Tuning an antibody against replication factor A protein 3

The target was replication factor A protein 3 from Mucorales fungi, the small subunit of a complex that binds single-stranded DNA. The site lay mostly along its beta strands and neighboring loops, with a short helix at one end.

Target sequence: MDKPTPRINSSLREKYIGQTVRVIGKLVSLSGDTAVLESTDNGQILVHVNGESRWGTDYIEVIGQVEPDFTLKEFKTTNLGNDFS

The binder was an antibody Fv, and it started as: VH: EVQLVESGGGLVQPGGSLRLSCVASGLDLGTSILSWVRQAPGKGLEWVSAIDVFRDKTYYSDSVKGRFTISRDSSMNTLYLQMDSLRVEDTAVYFCARLEPRQGTSPNNVAFFFEYWGQGTLVTVSS VL: QSVVTQPPSVSAAPGQKVTISCSGGSFLGPRYTVSWYQQLPGTAPKLLIYDNSKRPSGIPDRFSGSKSGTSATLDITGLQTGDEADYYCGTFDFSTFETVFGGGTKLTVL

A model of the two together, with the target as the first chain:
Amino acid sequence: MDKPTPRINSSLREKYIGQTVRVIGKLVSLSGDTAVLESTDNGQILVHVNGESRWGTDYIEVIGQVEPDFTLKEFKTTNLGNDFS
Amino acid sequence: EVQLVESGGGLVQPGGSLRLSCVASGLDLGTSILSWVRQAPGKGLEWVSAIDVFRDKTYYSDSVKGRFTISRDSSMNTLYLQMDSLRVEDTAVYFCARLEPRQGTSPNNVAFFFEYWGQGTLVTVSS
Amino acid sequence: QSVVTQPPSVSAAPGQKVTISCSGGSFLGPRYTVSWYQQLPGTAPKLLIYDNSKRPSGIPDRFSGSKSGTSATLDITGLQTGDEADYYCGTFDFSTFETVFGGGTKLTVL
Repeated sequence: MDKPTPRINSSLREKYIGQTVRVIGKLVSLSGDTAVLESTDNGQILVHVNGESRWGTDYIEVIGQVEPDFTLKEFKTTNLGNDFS
Repeated sequence: EVQLVESGGGLVQPGGSLRLSCVASGLDLGTSILSWVRQAPGKGLEWVSAIDVFRDKTYYSDSVKGRFTISRDSSMNTLYLQMDSLRVEDTAVYFCARLEPRQGTSPNNVAFFFEYWGQGTLVTVSS
Repeated sequence: QSVVTQPPSVSAAPGQKVTISCSGGSFLGPRYTVSWYQQLPGTAPKLLIYDNSKRPSGIPDRFSGSKSGTSATLDITGLQTGDEADYYCGTFDFSTFETVFGGGTKLTVL
């Protein structure tokens, strides 16, 4: 019954409001509970960090819900390393 | 309620050293992007240095690289700027500021800006 | 070297409007947003505008900003003597973590 969580880029978020998505991006910054990723289409995504996610590499996959203001509410992160392409 | 307070400015001779401090209250420095911005007398604003505290990455303008070191002590909620090999052209008011990200009107853009500034501390480099 | 240009000064009478321009090569792309800062004499800069046109809480709507093509503008209407200050535009460069400021514009209210 589980449908695959779609992997999207920054520009596609408008079509997925209220849905859980996967986004790969390069970590630009983490400030307070707010992270900024640069997506594969060079768009920037503001992520509300949830819990004690370990943001340990430059490239991160985030699973989260797209909010009406286009931010991502983070559920899970996966570190992808520093040399992702 | 948010305050940034700089200290440690003063008069120093060329070639000397100073350490500036910026103490924060009402915000957590532990995951902040913090910057030093300076302003020479009668001149404009000049970015000096930044630290991405979470990733422990530091950045410097070319004019100070190799002479200035930005660091922090999260247990004391304090940002530092160690200034070595000071020159007359380093004479300025030094401001501490926190970089803020906000979701922009466009979904693909995040705005970055300085919402919180200290009042500055004066460094005078003179013989 | 910063390539962000502002007029060095502008002036107008109380109650009138001024426009302060901000232009430069690299921050003209769609990825950049512009912020504006007011610096009253002897004080720290204060944020007036972020994300090209948004006002933080407490900034009156007689301050407005826009960005179009290769430039950004700050408009100030209903000028007051208390608006006499230096005004700076700024952009953030994600790759260097540098904030690039314009050279500043001195507003005189005559």

Every structure and outcome here was predicted from computer models of the two proteins together, and none was measured. Numbering runs sequentially along each chain, and antibody residues are marked VH or VL.

In the starting model, the first VH binding loop, CDR-H1, lay against target Ser29, Ser31 and Gly32. CDR-H2 met target Leu27, Leu30 and Asp58, while CDR-H3 reached across target Val36, Gln44 and Leu46 to the helix. VL touched target Glu38 and Gln44. A script chose the mutations, making each trial on the best design so far.

Trial 1 made VH Val53Gly in CDR-H2. Versus the starting design, it was predicted to bind about equally well. Neither valine nor glycine made a lasting contact with the target. VH Thr31 gained a hydrogen bond to the backbone of target Leu30, with no evident benefit, and the mutation was not kept.

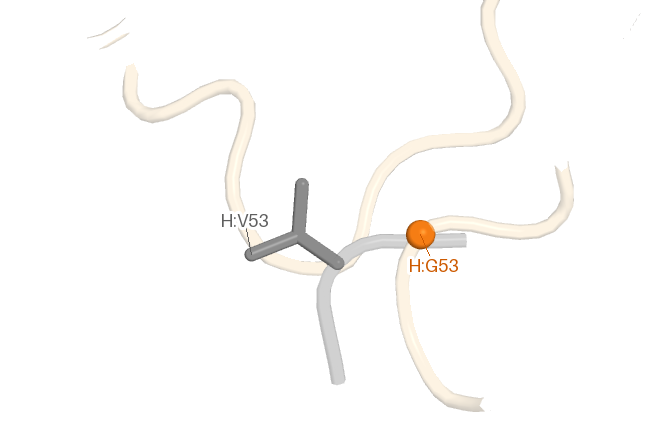
VH Val53Gly, with the old side chain gray and the new one orange; target residues, blue in close-ups, are too distant to appear here. The close-ups each come from a single predicted structure, whose polar contacts are dashed; the description keeps to bonds found in a majority of the models.

Trial 2, VH Arg102His in CDR-H3, was expected to weaken the complex. The arginine had only grazed target Leu46, yet the histidine variant could not be placed reliably on the target. Histidine is shorter and mostly uncharged, but so faint a contact does not explain the loss. Arginine stayed.

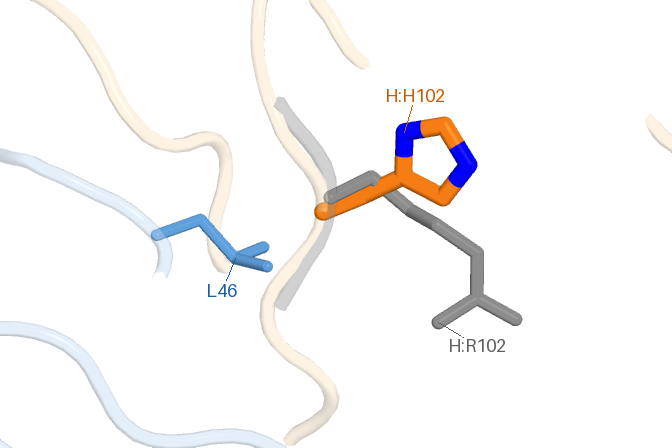
VH Arg102His beside target Leu46.

Trial 3 combined VH Gln103Val and Val110Pro in CDR-H3. As a result, predicted affinity fell sharply. VH Gln103 had rested against target Leu46 and Thr71. VH Val110 had nestled among target Val36, Gln44 and Leu46, with its backbone hydrogen bonded to that glutamine. The variant had no dependable binding position and was dropped. Proline lacks a backbone NH and restricts the chain's shape, which may have disrupted this arrangement, though either mutation could have contributed.

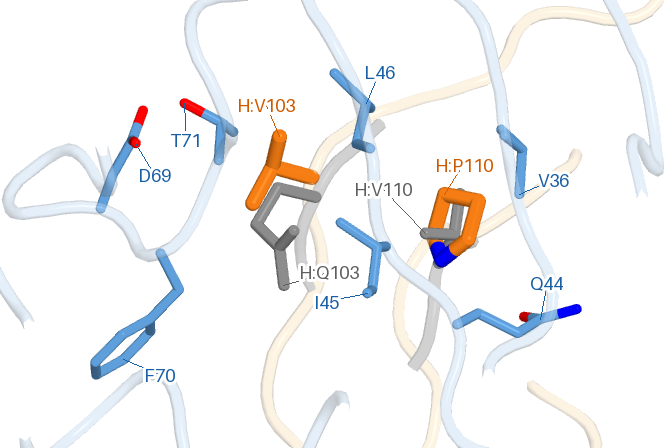
VH Gln103Val and Val110Pro, overlaid on the earlier pose, near target Val36, Gln44, Leu46 and Thr71.

Trial 4 made VH Ile33Asp in CDR-H1 and VH Asn109Leu in CDR-H3. Following these mutations, predicted binding was enhanced. The isoleucine had leaned on target Ser29, whereas the aspartate formed a backbone hydrogen bond to target Ser31. VH position 109 only brushed target Gln44 before and after. Elsewhere, VH Phe54 gained contact with target Gly56 and VH Pro101 with target Thr34, while VH Thr31 lost a hydrogen bond to target Gly32. A polar residue plausibly suited the serine patch, although the mutations were not tested separately. Both were carried forward.

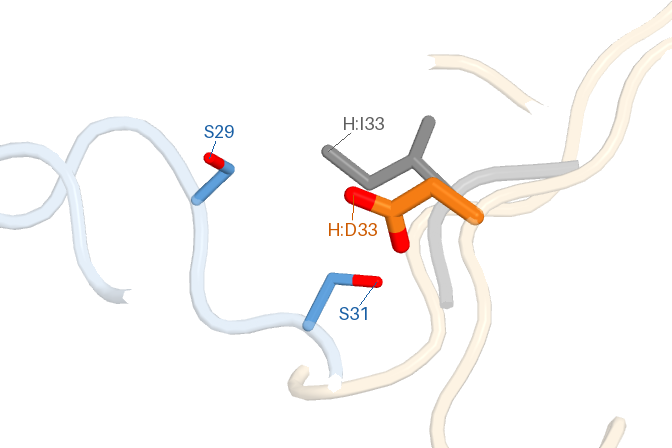
VH Ile33Asp beside target Ser29 and Ser31.

In trial 5, the form carrying VH Val110Tyr and Phe112Val was predicted to grip the target far less tightly. Both original CDR-H3 residues had covered target Val36, and the valine also touched target Gln44 and Leu46. No convincing complex emerged for the variant, which was discarded. Tyrosine may have crowded a space suited to valine, while shrinking the phenylalanine may have uncovered hydrophobic surface.

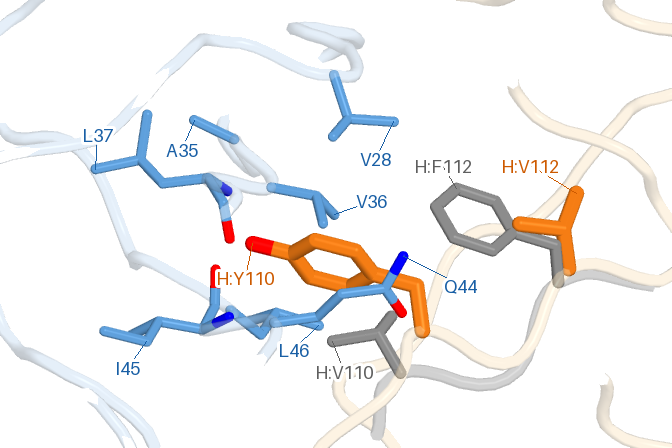
VH Val110Tyr and Phe112Val, overlaid on the earlier pose, near target Val28, Val36, Gln44 and Leu46.

In trial 6, the computed effect of VH Asn108Thr on binding was roughly neutral. This CDR-H3 asparagine had hydrogen bonded to target Ser10 and the backbone of target Ser11. Threonine simply lay against those serines, but it preserved the backbone-to-backbone hydrogen bond with target Gln44. That suggested the asparagine's side-chain bonds were dispensable. With nothing gained, the mutation was set aside.

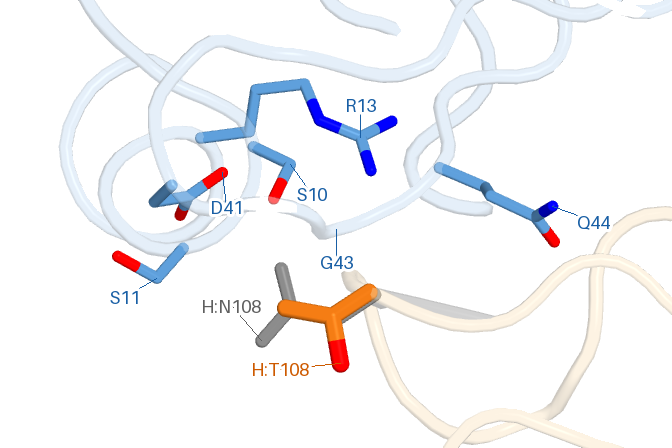
VH Asn108Thr with target Ser10, Ser11, Gly43 and Gln44.

Trial 7 paired VH Phe54Tyr with VH Val110Ala. Versus the best design so far, the pair was predicted to bind much worse. The phenylalanine had sat against target Leu27, Leu30, Trp55 and Gly56, and the valine on the patch around target Val36. The variant's placement was uncertain. Tyrosine's added hydroxyl may have fitted poorly, or alanine may have been too small to cover the patch. Neither was kept.

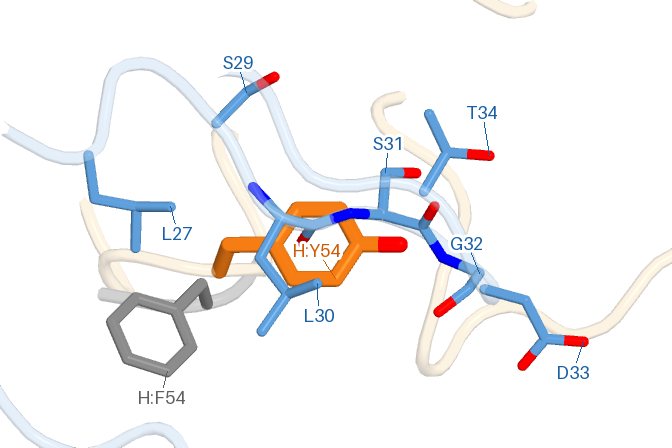
VH Phe54Tyr, overlaid on the earlier pose, near target Leu27, Ser29, Leu30 and Ser31.

Trial 8, VH Thr31Ser with Ser32Asn in CDR-H1, was expected to leave the complex about as stable as before. VH position 31 lost its hydrogen bond to target Ser31 but kept its backbone pairing with target Gly32, which serine can make as readily as threonine. The new asparagine, like the serine before it, hardly reached the target. The best design so far stood.

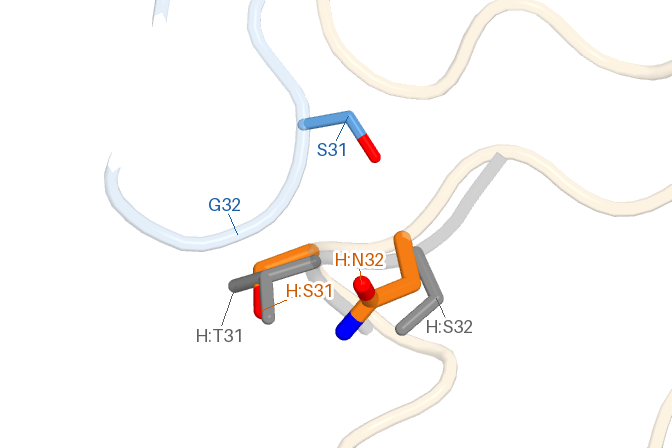
VH Thr31Ser and Ser32Asn beside target Ser31 and Gly32.

Trial 9 made VH Arg55Phe in CDR-H2, and predicted affinity decreased as a result. Arginine had formed a salt bridge with target Asp58 and hydrogen bonds to the backbone of target Leu27 and Val28. Phenylalanine still touched target Leu27 and Asp58, but its ring offered neither charge nor hydrogen bond donors. Packing was apparently a poor substitute, and arginine stayed.

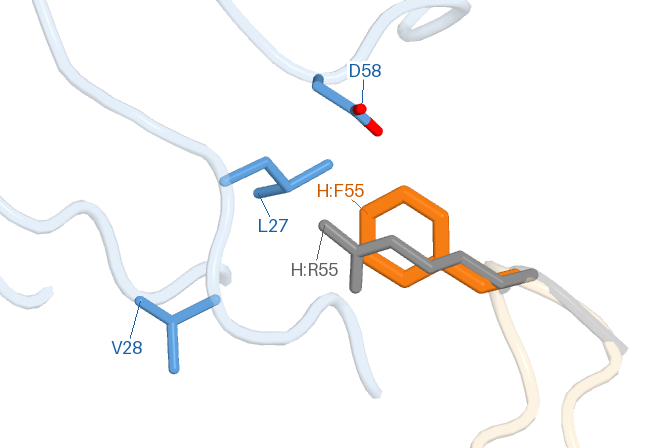
VH Arg55Phe with target Leu27, Val28 and Asp58.

Trial 10 made VH Arg55Ser. Following this mutation, modelled binding was greatly reduced. The antibody no longer settled into a trustworthy position, and the mutation was rejected. Serine was probably too short to reproduce either arginine's polar contacts or phenylalanine's packing, which would explain why it fared worse than both.

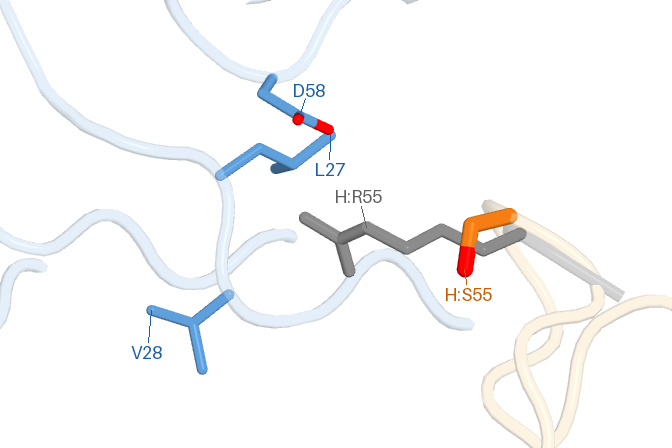
VH Arg55Ser with target Leu27, Val28 and Asp58.

In trial 11, the form carrying VH Val53Asn, Asn108Leu and Leu109Gln was predicted to hold the target less tightly. VH Asn53 gained a hydrogen bond to the backbone of target Leu30, but nearby VH Arg55 traded its bonds to target Leu27 and Val28 for the backbone of target Gly56. VH Leu108 kept the backbone pairing with target Gln44 and lost the hydrogen bonds to target Ser10 and Ser11. VH position 109 stayed peripheral. The loss could not be assigned to any one mutation, and all were dropped.

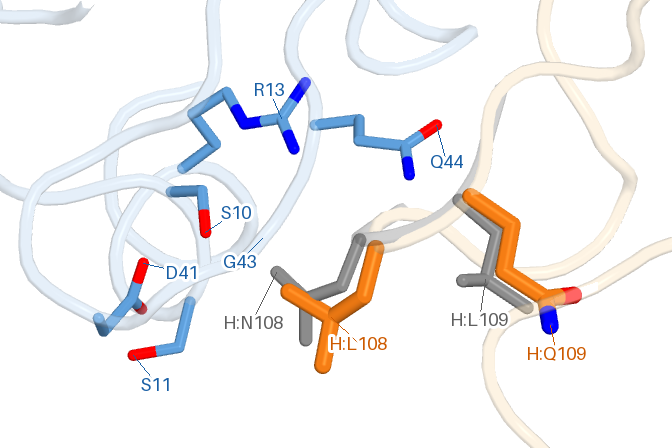
VH Asn108Leu and Leu109Gln near target Ser10, Ser11, Gly43 and Gln44.

Trial 12 repeated VH Val53Gly, now alongside VH Asp33 and Leu109. Its predicted effect on binding was favorable. Valine had skimmed target Leu30 and Ser31, and glycine skimmed only the leucine. VH Asp33, however, gained a hydrogen bond to target Ser29, while VH Arg55 lost its bond to target Val28. Removing the branched side chain may have let the neighboring loops settle in a way the aspartate could use. That would fit the neutral result in trial 1, when VH position 33 was still isoleucine. Glycine was carried forward.

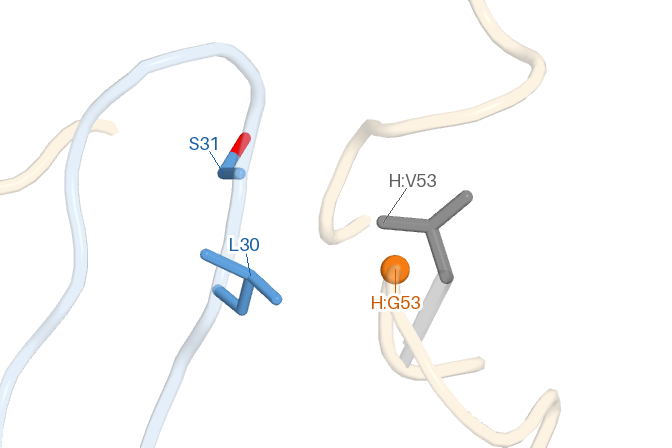
VH Val53Gly beside target Leu30 and Ser31.

Trial 13 made VH Ser32Tyr in CDR-H1. Versus the best design so far, it bound better in the prediction. Serine had scarcely met target Ser31, whereas tyrosine lay against both that residue and target Gly32. A broad ring can cover the backbone exposed by such small residues, perhaps supplying the reach that asparagine lacked in trial 8. VH Phe54 also gained a backbone pairing with target Leu30, although VH Pro101 lost touch with target Val36. Tyrosine was kept.

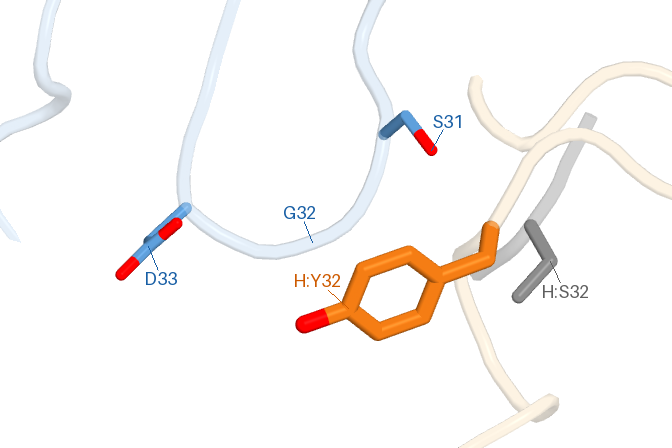
VH Ser32Tyr with target Ser31, Gly32 and Asp33.

Trial 14, VH Asp52Ser with VL Phe94Arg, was expected to strengthen the complex. VH position 52 had no persistent target contact either way. In CDR-L3, arginine preserved phenylalanine's contacts with target Val28 and Gln44 and added a salt bridge to target Glu38. Meanwhile, VH Phe54 lost contact with target Trp55, and VH Arg55 lost its salt bridge to target Asp58. The new charge pair was a plausible source of the gain, but removing an aspartate might also have helped at this acidic site. Both mutations were kept.

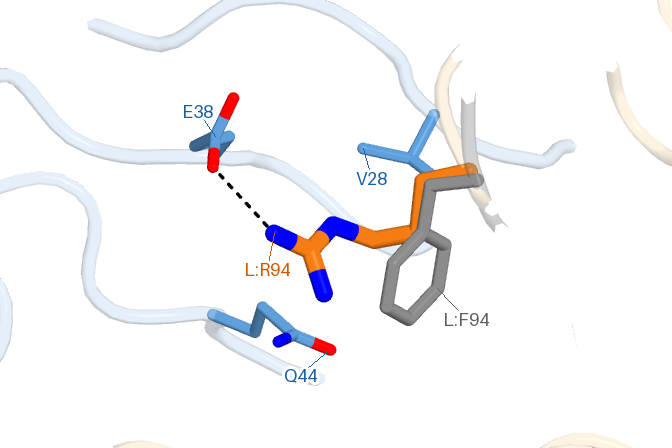
VL Phe94Arg with target Val28, Glu38 and Gln44.

Trial 15 combined VH Phe54Asn, VH Pro101Val and VL Arg31Met. As a result, computed affinity increased. VH Asn54 kept the contact with target Leu27 and the backbone pairing with target Leu30, but gave up target Gly56 and Thr57. VH Arg55 now touched that threonine, and both it and VH Lys57 formed salt bridges with target Asp58, perhaps because the bulky ring was gone. VH Val101 met target Thr34 as proline had. In CDR-L1, methionine exchanged the salt bridge with target Glu38 and contact with target Asn42 for a backbone hydrogen bond to target Gln44. All three mutations were carried forward, their separate contributions unknown.

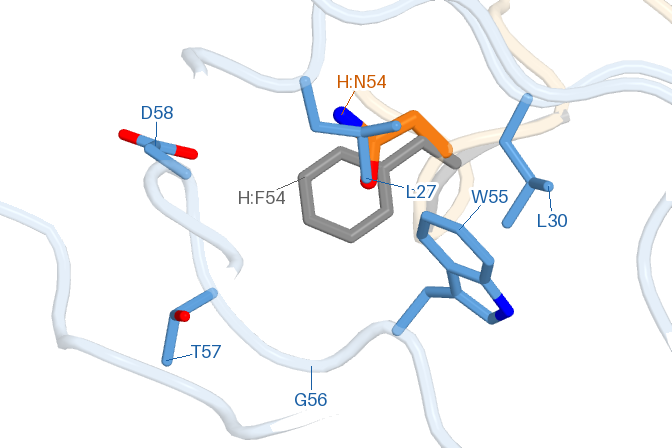
VH Phe54Asn near target Leu27, Leu30, Gly56, Thr57 and Asp58.

Trial 16 made VH Asn54Ile, after which predicted binding was essentially unaltered. Isoleucine spread along target Leu27 through Leu30, but the backbone pairing with target Leu30 disappeared, as did the salt bridge from VH Lys57 to target Asp58. Broader packing seemed to offset the lost polar contacts, and asparagine stayed.

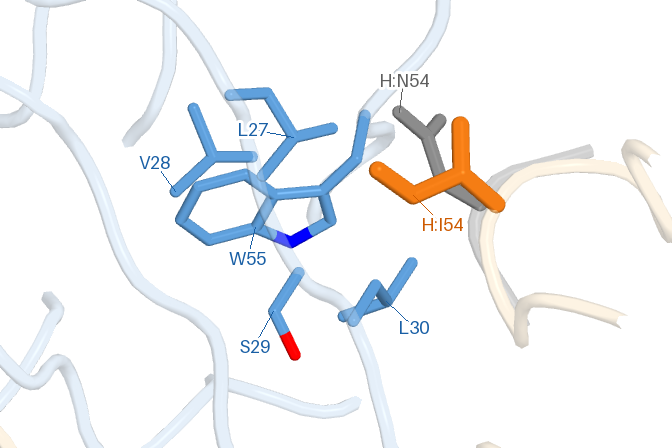
VH Asn54Ile with target Leu27, Val28, Ser29 and Leu30.

The best design overall came from trial 15 and was predicted to bind far better than the start, with a confidently modelled interface. It carried VH Ser32Tyr, Ile33Asp, Asp52Ser, Val53Gly, Phe54Asn, Pro101Val and Asn109Leu, plus VL Arg31Met and Phe94Arg.

Final sequence: VH: EVQLVESGGGLVQPGGSLRLSCVASGLDLGTYDLSWVRQAPGKGLEWVSAISGNRDKTYYSDSVKGRFTISRDSSMNTLYLQMDSLRVEDTAVYFCARLEVRQGTSPNLVAFFFEYWGQGTLVTVSS VL: QSVVTQPPSVSAAPGQKVTISCSGGSFLGPMYTVSWYQQLPGTAPKLLIYDNSKRPSGIPDRFSGSKSGTSATLDITGLQTGDEADYYCGTFDRSTFETVFGGGTKLTVL

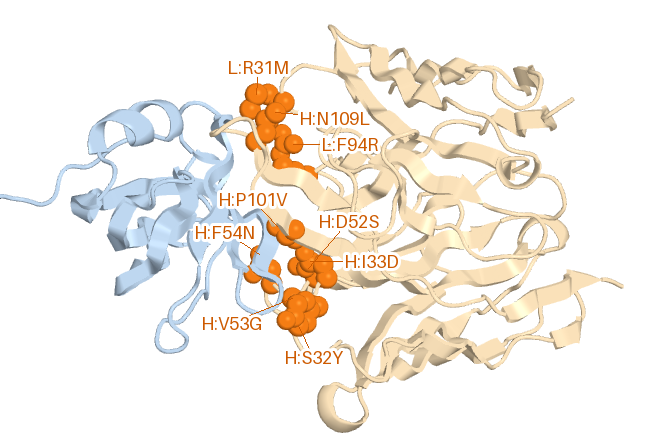
The whole final complex, with the target pale blue, the antibody pale orange and side chains that differ from the start as orange spheres.

Along target Ser29 to Gly32, the predictions favored close backbone hydrogen bonding, supported by an aromatic ring at VH 32, a small polar aspartate at VH 33 and, with that aspartate present, glycine at VH 53. VH 54 accepted either asparagine or isoleucine. They also favored long, positive side chains facing the target's acids: VH Arg55 and Lys57 at target Asp58, and VL Arg94 at target Glu38.

Over the patch around target Val36 and Leu46, the favored designs kept a compact hydrophobic valine at VH 110 and a phenylalanine at VH 112, with the backbone of VH 108 and 110 bonded to target Gln44. The predictions argued against uncharged replacements for VH Arg55 and against histidine at VH 102. They also favored leaving VH Val110 alone, since every variant that changed it fared far worse, although each carried a second mutation.